# Substitutions at an Antibody Interface with Ycf34

The target was the bacterial iron-sulfur protein Ycf34, and the binder was an antibody Fv, made of a VH and a VL domain.

Target sequence: MCICVDCRWVDRCQAYHAVERQHGVDHLSDVPDFEPRSPRIHVSVMDLPGGGAGIEWDVRACSSFTPDPGRWGRLRPGQAVPD

Starting design: VH: QVQLQQSDAELVKPGASVKISCKASGYTFTEFYMHWVKQKPEQGLEWIGYIDPEDGETKYNEKFKGKATLTADKSSSTAYMQLNSLTSEDSAVYFCKMNAFLYWGQGTTLTVSS VL: DIVMTQSQKFMSTSLGNRVSVTCKASQNIRLLLAWFQQKPGQSPKTLIYSASYRHSGVPDRFTGSGSGTDFTLTINNVQSEDLAEYFCQQYYSDPYTFGGGTKLEIK

Modelled complex:
Amino acid sequence: MCICVDCRWVDRCQAYHAVERQHGVDHLSDVPDFEPRSPRIHVSVMDLPGGGAGIEWDVRACSSFTPDPGRWGRLRPGQAVPD
Amino acid sequence: QVQLQQSDAELVKPGASVKISCKASGYTFTEFYMHWVKQKPEQGLEWIGYIDPEDGETKYNEKFKGKATLTADKSSSTAYMQLNSLTSEDSAVYFCKMNAFLYWGQGTTLTVSS
Amino acid sequence: DIVMTQSQKFMSTSLGNRVSVTCKASQNIRLLLAWFQQKPGQSPKTLIYSASYRHSGVPDRFTGSGSGTDFTLTINNVQSEDLAEYFCQQYYSDPYTFGGGTKLEIK
């Protein structure tokens, strides 16, 4: 799970917007205007159902990370937090 | 080149108030929350709270509500902490900190003595 | 509140040795842990954030590991300038609490 879901910048962050695109989930914003410092994207390779390989992005560290626990859930009440 | 320059040490009497400043440079002041931390030699480090310098919103440790008031001045890139109704228990070193974990100010020593 | 426990208050070692400072969280904090170094008479300095990522300018001999509840700061090839107190801090949930500290002495 990306640390970004608990970040104050999650709905404005250009790095998280790219993570959303990679995972095929709806964007919190179409116009992210915050450029984070040093987002550390961990890339994993996994097997897909039906064959082939997929790529998963996970932000595990970021010097711009600003703790706001539960922020994603507050922006999308009742929806499961993306992993 | 990030620097957090805090105001000088204070020696004050019980019952007084003090306002400690933290001037930020080397980054965009509104990019990070400013945190405040108390350090006593035998009690360790305690988080006081933070301020969002963009809109002035604050979050406090319940232990410090009523004791500490956090403000920020965007035009001078300076954060402030006011401590009220001082007692000997407030004698400590106080730090500002950029974000929860990145850079610390040099500390401001507060001594409350009769 | 999340309690951060550093069970060793003092550690003594010799130059060149390897030491490990531990920190335990009272609940799962994922990777949201920082390590700080405070030398006598100085303000703290950030060593590690997100459990294992070295902050700018921190020597490679400092490494962080762990996730969830159990975290370790490892200092390899201990140098005389490593005489300091080491604190962990969680930033998973407010209040953002600190460990009690571990003082490292160099024999």

Residues are numbered sequentially along each chain. Every structure and outcome below is a structure prediction model's opinion of the interface; nothing was measured at the bench.

The starting design sat mostly on target loops. In VH CDR1, Glu31 touched target Phe34 and formed a salt bridge with Arg37, Phe32 lay against Arg37 and Ser64, and Tyr33 met Arg8 and Thr66. In CDR2, Asp52 and Glu54 formed salt bridges with Arg8, and Glu54 also reached Arg12. In CDR3, the Asn99 side chain hydrogen-bonded to the backbone of Phe65, Ala100 touched Pro67, Phe101 touched Ser63 and Phe65, and Leu102 touched Ser63. On the VL side, Arg30 formed a salt bridge with Asp6, Ser50 bonded to the backbone of Arg60, and several tyrosines and Leu32 filled in around Ala61, Phe65 and Pro67. This was the first current lead.

## 1. VH F32Y, VH F101Y and VL L31H

This design combined two Phe-to-Tyr substitutions in VH, in CDR1 and CDR3, with VL L31H in CDR1. It was predicted to bind more weakly than the starting design, which remained the lead. Tyr32 gained a hydrogen bond to the backbone of Ser63 but lost Arg37. Tyr101 gained one to the backbone of Phe65 and touched Pro67, but left Ser63. VL His31 met Ile3 and Arg60, where Leu31 had made only marginal contact. The added contacts do not explain the weaker prediction.

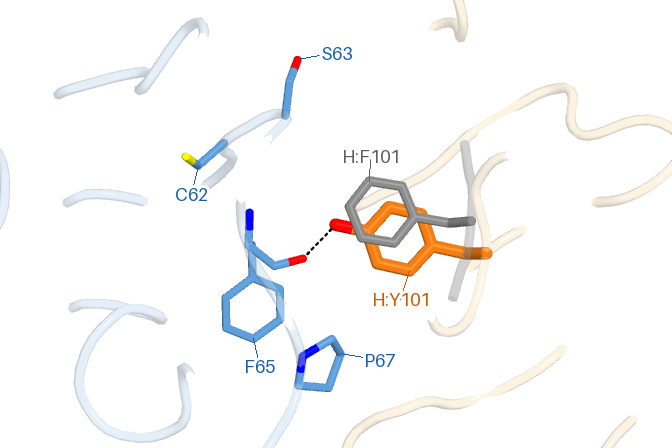
VH F101Y near target residues Cys62, Ser63, Phe65 and Pro67, with the old side chain gray, the new one orange and the target blue. Here and below, any dashes link polar atoms that lie close in one sampled model; the discussion ignores those that don't recur across predictions.

## 2. VH Y33V, VH N99L and VH L102Y

These three VH substitutions, one in CDR1 and two in CDR3, were together predicted to bind far more weakly, so the lead stood. The model could not settle on a reliable placement, leaving no new contacts to compare. At stake were Tyr33's contacts with Arg8 and Thr66, Asn99's bond to the Phe65 backbone, and Leu102's contact with Ser63. Leu99 has no polar side-chain group to replace that bond, which may have contributed, though the three effects cannot be separated.

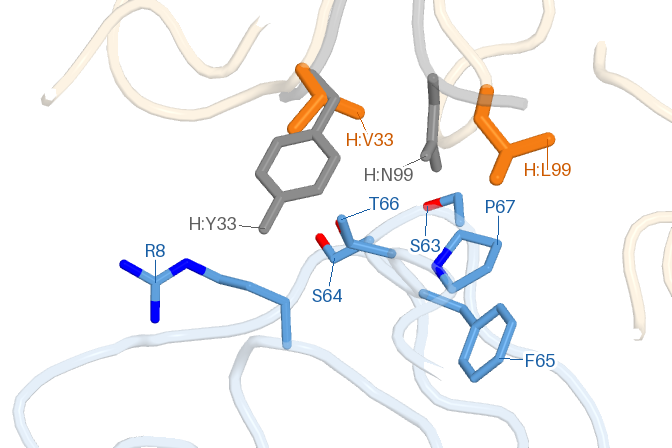
VH N99L and Y33V laid onto the earlier design's pose, with target residues Arg8, Ser63, Ser64, Phe65, Thr66 and Pro67.

## 3. VL R30L and VL S50V

Two polar VL residues, in CDR1 and CDR2, became hydrophobic. The design was predicted to bind far more weakly and was not carried forward. In the lead, Arg30 paired with Asp6, while Ser50 bonded to the Arg60 backbone and touched Ala61. No trustworthy arrangement emerged for the variant. Leucine carries no charge to pair with Asp6, a likely part of the loss, but the Ser50 change came with it.

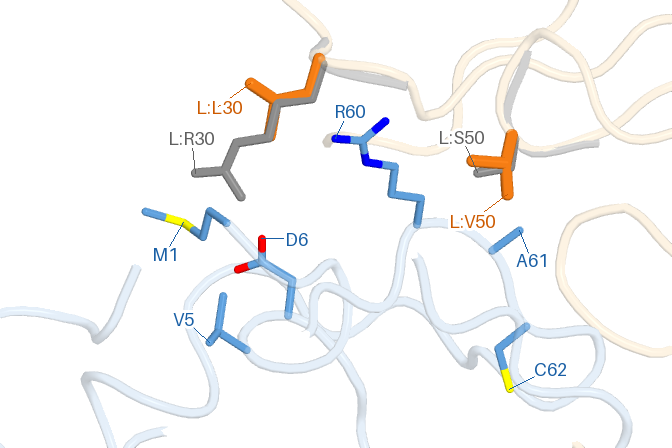
VL R30L and S50V laid onto the earlier design's pose, with target residues Met1, Val5, Asp6, Arg60, Ala61 and Cys62.

## 4. VH F32T and VL S50I

Here VH CDR1 lost an aromatic ring and VL CDR2 exchanged serine for isoleucine. The prediction was weaker binding, and the lead was retained. Thr32 gave up Arg37 and Ser64 for a marginal contact with Thr66. Ile50 still touched Ala61 but no longer bonded to the Arg60 backbone, as expected of a purely hydrocarbon side chain. Either change could have been responsible.

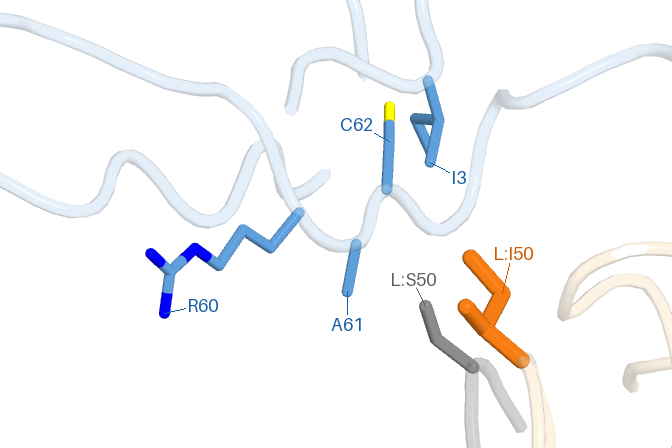
VL S50I near target residues Ile3, Arg60, Ala61 and Cys62.

## 5. VH N99D, VL L31H and VL Y96L

This design altered VH CDR3 and two VL loops, and was predicted to bind far more weakly. The lead did not change. Asn99 had bonded to the Phe65 backbone and VL Tyr96 had touched Pro67, but the variant's pose was too uncertain to show what replaced them. Aspartate is close to asparagine in size but lacks its amide group, so the amide may matter at position 99. The companion substitutions keep that tentative.

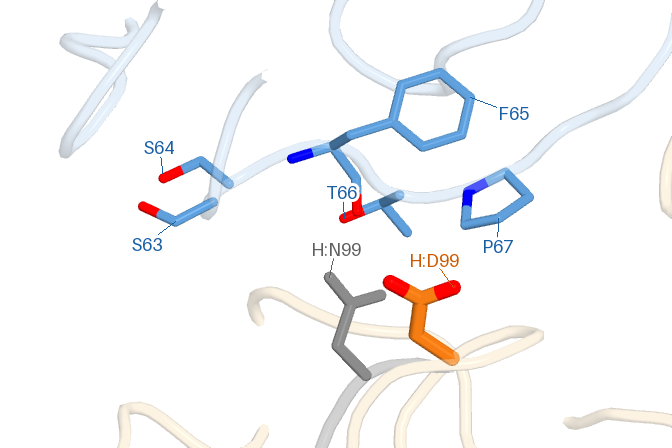
VH N99D near target residues Ser63, Ser64, Phe65, Thr66 and Pro67.

## 6. VH F101E and VL Y92N

An acid replaced the CDR3 phenylalanine in VH, and asparagine replaced a tyrosine in VL CDR3. The pair was predicted to bind more tightly, and both substitutions were carried into a new lead. Glu101 touched Pro67 instead of Ser63 and Phe65, while VL residue 92 stayed at the margin, near Pro69. The whole pose shifted: the VH Glu31 backbone now bonded to Trp9, and its side chain bonded to Ser64. Since Glu101 made no salt bridge, the gain may have come from this resettling rather than from its own contacts.

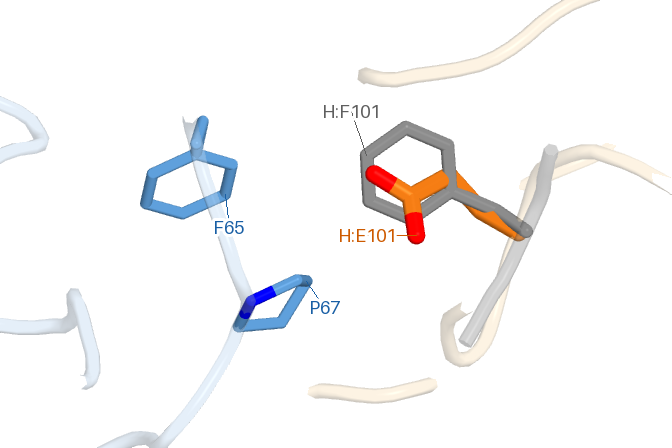
VH F101E near target residues Phe65 and Pro67, with the old binder laid onto the new pose.

## 7. VH F32H and VH N99W

Against this new lead, histidine entered VH CDR1 and tryptophan entered CDR3. The design was predicted to bind far more weakly, and the lead was kept. Phe32 had been touching Ser63 and Ser64; Asn99 had been bonding to the Phe65 backbone and touching Thr66 and Pro67. The variant gave no dependable pose. Tryptophan is much bulkier than asparagine and may not have fitted there, although His32 changed at the same time.

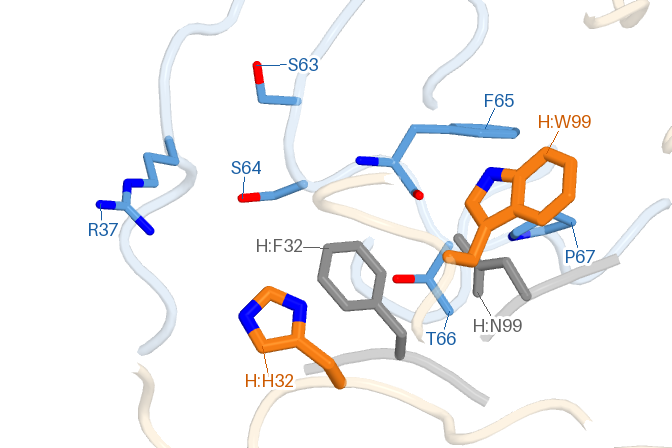
VH N99W and F32H near target residues Arg37, Ser63, Ser64, Phe65, Thr66 and Pro67.

## 8. VH Y33F and VH N99T

Tyr33 lost only its hydroxyl, and Asn99 became threonine. This design was predicted to bind more weakly and was set aside. Phe33 kept Arg8 and Thr66 but lost both its contact and its hydrogen bond with Asp68. Thr99 still bonded to the Phe65 backbone, yet it no longer touched Thr66 or Pro67, plausibly because it is smaller. A salt bridge between VH Asp55 and Arg8 also disappeared. The two substitutions cannot be judged apart here.

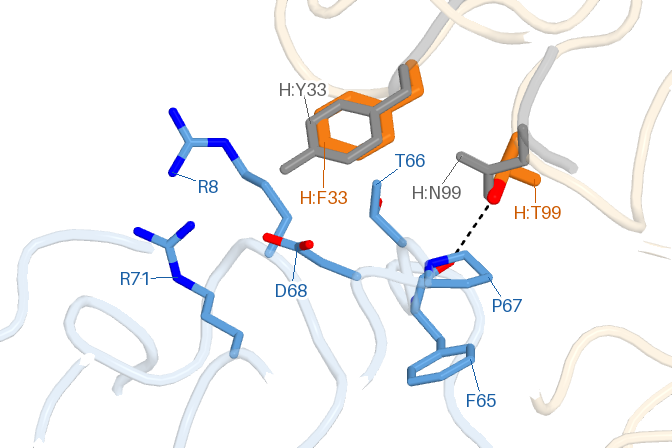
VH Y33F and N99T near target residues Arg8, Phe65, Thr66, Pro67, Asp68 and Arg71.

## 9. VH E57Y and VL Y96F

One substitution lay in VH CDR2, the other in VL CDR3. Together they were predicted to bind more weakly, leaving the lead in place. Residue 57 had no steady target contact before or after. Phe96 settled against Pro69, where Tyr96 had made only marginal contact. Elsewhere, VH Glu54 lost its salt bridge with Arg12 and its contact with Trp9. Those losses fit the outcome, but the contacts do not show which substitution caused them.

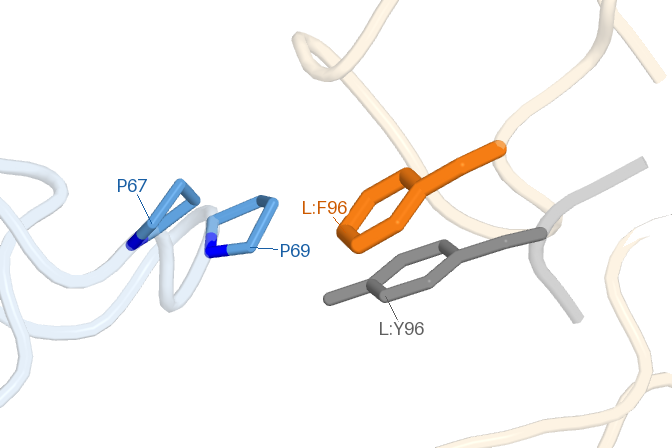
VL Y96F near target residues Pro67 and Pro69.

## 10. VH E31D and VH E101Y

Glu31 was shortened to aspartate, and position 101 became aromatic again. The prediction was weaker binding, so Glu31 and Glu101 stayed. Asp31 kept its backbone bond to Trp9 and its contact with Phe34, but lost the Arg37 salt bridge, the backbone bond to Thr66 and the Ser64 contacts. Tyr101 gained bonds to the backbones of Cys62 and Phe65. Aspartate's shorter side chain may explain the lost salt bridge; the gains at 101 did not compensate.

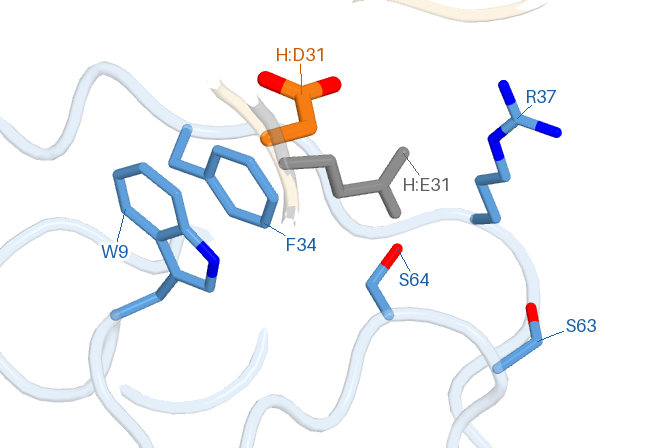
VH E31D near target residues Trp9, Phe34, Arg37, Ser63 and Ser64.

## 11. VH T28D and VL D94Y

This design placed an acid in VH CDR1 and removed one from VL CDR3. It was predicted to bind more tightly, and both substitutions joined the lead. VH residue 28 had no steady target contact in either form. VL Asp94 had none either, whereas Tyr94 hydrogen-bonded to Asp68 and lay against Pro69. Tyrosine combines a polar hydroxyl with an aromatic ring, which would suit an acid beside a proline. The contacts point to position 94, but the design did not isolate it.

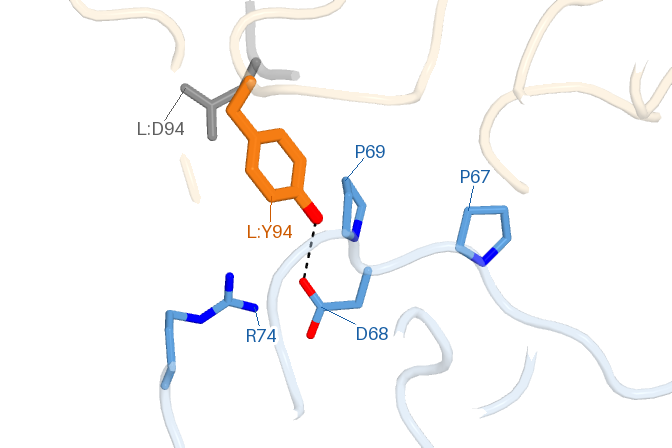
VL D94Y near target residues Pro67, Asp68, Pro69 and Arg74.

## 12. VH F32H, VH Y33F and VH L102A

Two neighboring CDR1 residues and one CDR3 residue changed together. The design was predicted to bind more tightly, and all three substitutions were carried forward. His32 kept Ser64 and gained hydrogen bonds to Thr66 and to the Phe65 backbone. Phe33 still touched Arg8, Thr66 and Asp68, though without the tyrosine's bond to Asp68. Residue 102 had no steady contact in either form. Histidine is both aromatic and polar, so it could add bonds that phenylalanine cannot, a plausible source of the gain.

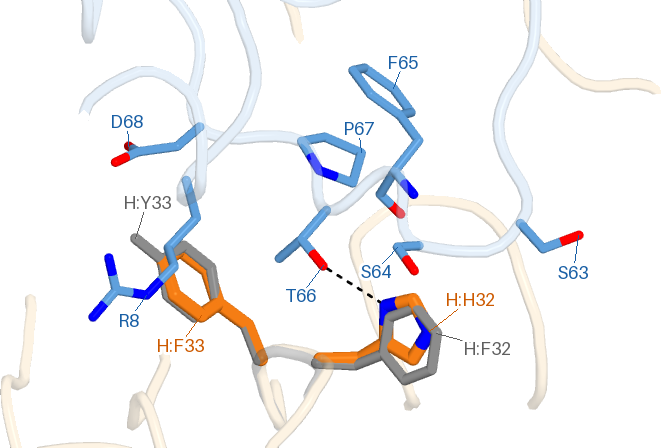
VH Y33F and F32H near target residues Arg8, Ser63, Ser64, Phe65, Thr66, Pro67 and Asp68.

## 13. VH E31L and VL Y96V

Leucine replaced the CDR1 acid in VH, and valine replaced a VL CDR3 tyrosine. The design was predicted to bind far more weakly, and the lead was unchanged. Leu31 preserved the backbone bonds to Trp9 and Thr66 and touched Trp9, Phe34 and Ser64, but being uncharged it could not keep the Arg37 salt bridge. Val96 lost Pro69. Both losses may have counted.

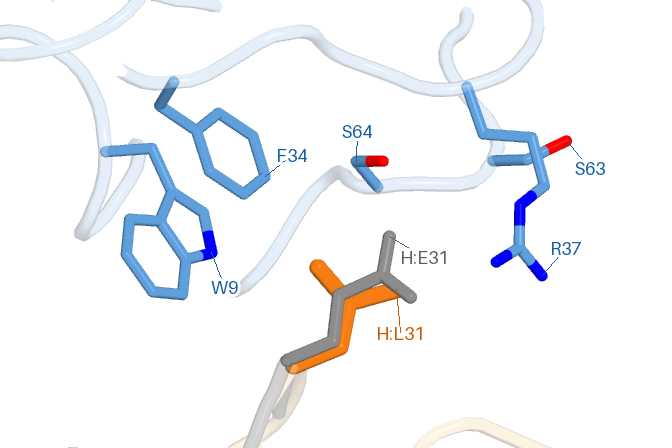
VH E31L near target residues Trp9, Phe34, Arg37, Ser63 and Ser64.

## 14. VH E31T and VL N92Y

Threonine now stood at VH 31, and VL 92 returned to its original tyrosine. Weaker binding was predicted, and the lead held. Thr31 kept both backbone bonds and its contact with Ser64, but lost the salt bridge to Arg37 and the side-chain bond to Ser64. VL residue 92 remained marginal. The missing negative charge is the likelier reason, though not an isolated one.

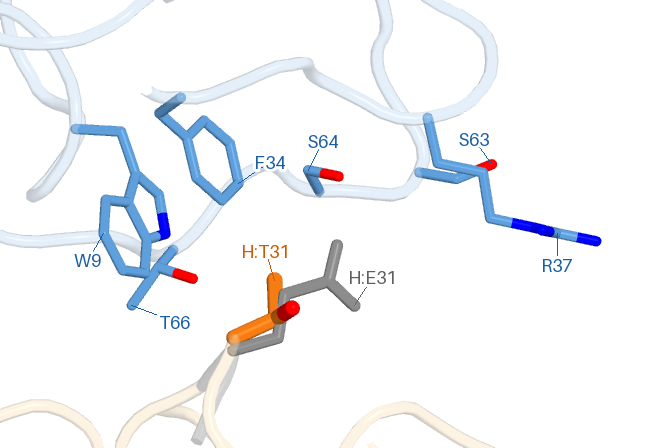
VH E31T near target residues Trp9, Phe34, Arg37, Ser63, Ser64 and Thr66.

## 15. VH N99L, VL Y94H and VL Y96Q

All three substitutions fell in CDR3 loops, and the design was predicted to bind far more weakly. The lead stayed put. It had relied on Asn99 at Phe65, Thr66 and Pro67, on Tyr94 at Asp68 and Pro69, and on Tyr96 at Pro69. No credible pose showed what became of them. Leucine's inability to replace asparagine's hydrogen bond may again have mattered, but the design changed too much at once to assign the loss.

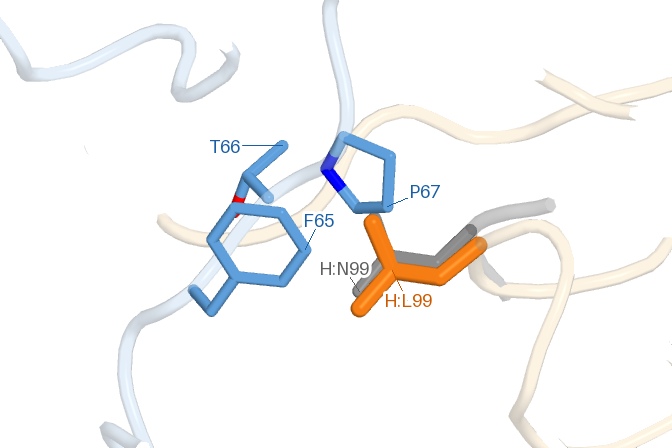
VH N99L laid onto the earlier design's pose, with target residues Phe65, Thr66 and Pro67.

## 16. VH D28Y and VH F33L

Both substitutions were in VH CDR1. The design was predicted to bind far more weakly and was not adopted. Tyr28 gained contact with Arg37, but Leu33 kept only Thr66, losing Arg8 and Asp68. His32 also lost its bond to the Phe65 backbone. Leucine lacks the aromatic ring that had spanned those neighbors, a reasonable though unisolated explanation.

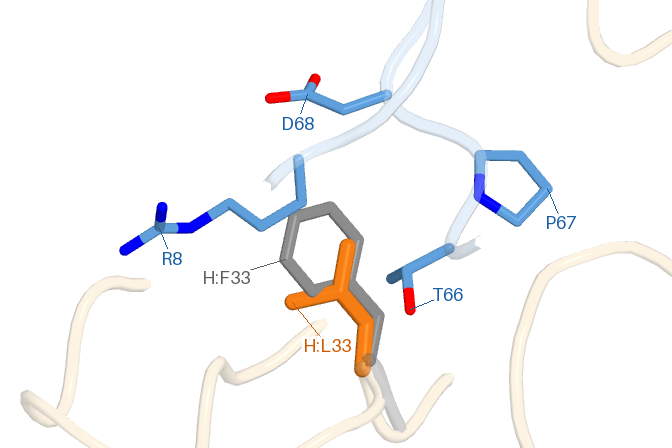
VH F33L near target residues Arg8, Thr66, Pro67 and Asp68.

## The final design

The best design was therefore the lead from design 12, carrying VH T28D, F32H, Y33F, F101E and L102A with VL Y92N and D94Y. It was predicted to bind far more tightly than the starting design, with a confidently modelled interface.

Final design: VH: QVQLQQSDAELVKPGASVKISCKASGYDFTEHFMHWVKQKPEQGLEWIGYIDPEDGETKYNEKFKGKATLTADKSSSTAYMQLNSLTSEDSAVYFCKMNAEAYWGQGTTLTVSS VL: DIVMTQSQKFMSTSLGNRVSVTCKASQNIRLLLAWFQQKPGQSPKTLIYSASYRHSGVPDRFTGSGSGTDFTLTINNVQSEDLAEYFCQQYNSYPYTFGGGTKLEIK

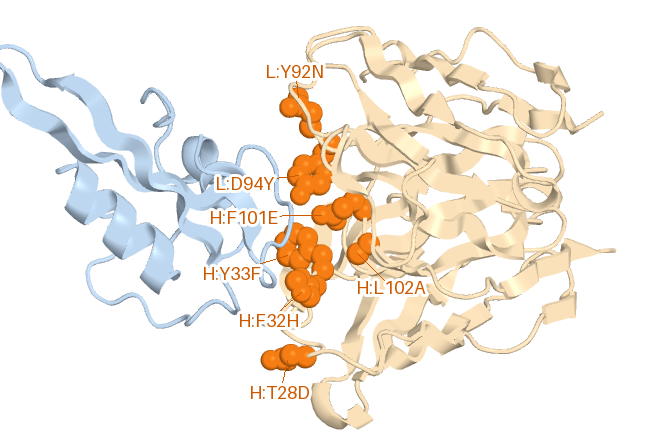
The whole final complex, with the target pale blue, the binder pale orange and the side chains that differ from the start shown as orange spheres.

## What this target wants from a binder

The predictions favored acids facing the target's arginines. VH Glu31 paired with Arg37, and Asp, Leu and Thr there all lost that salt bridge in weaker designs. VH Asp52, Glu54 and Asp55 served Arg8 and Arg12, though they were never substituted. VL Arg30 provided the opposite pairing, with Asp6, and its one replacement, by leucine, came in a far weaker design.

At VH 99, asparagine was favored: Leu, Asp and Trp accompanied far weaker predictions, and Thr a weaker one despite keeping the bond to Phe65. VH 33 favored an aromatic ring, since Val and Leu appeared in far weaker designs while Phe was accepted in the best one. VH 32 could gain from histidine, but only when Asn99 was intact. At VH 101, glutamate was favored over Phe or Tyr, for reasons the contacts leave unclear.

Around Pro67 and Pro69, VL tyrosines were favored. Tyr94 arrived with a gain, and replacing Tyr96 with Leu, Phe, Val or Gln never helped. Things to avoid, then, are greasy or bulky side chains at VH 99, uncharged ones at VH 31, and small or non-aromatic ones at VH 33. Most substitutions were tested in company, so these remain tendencies in the predictions rather than proven rules.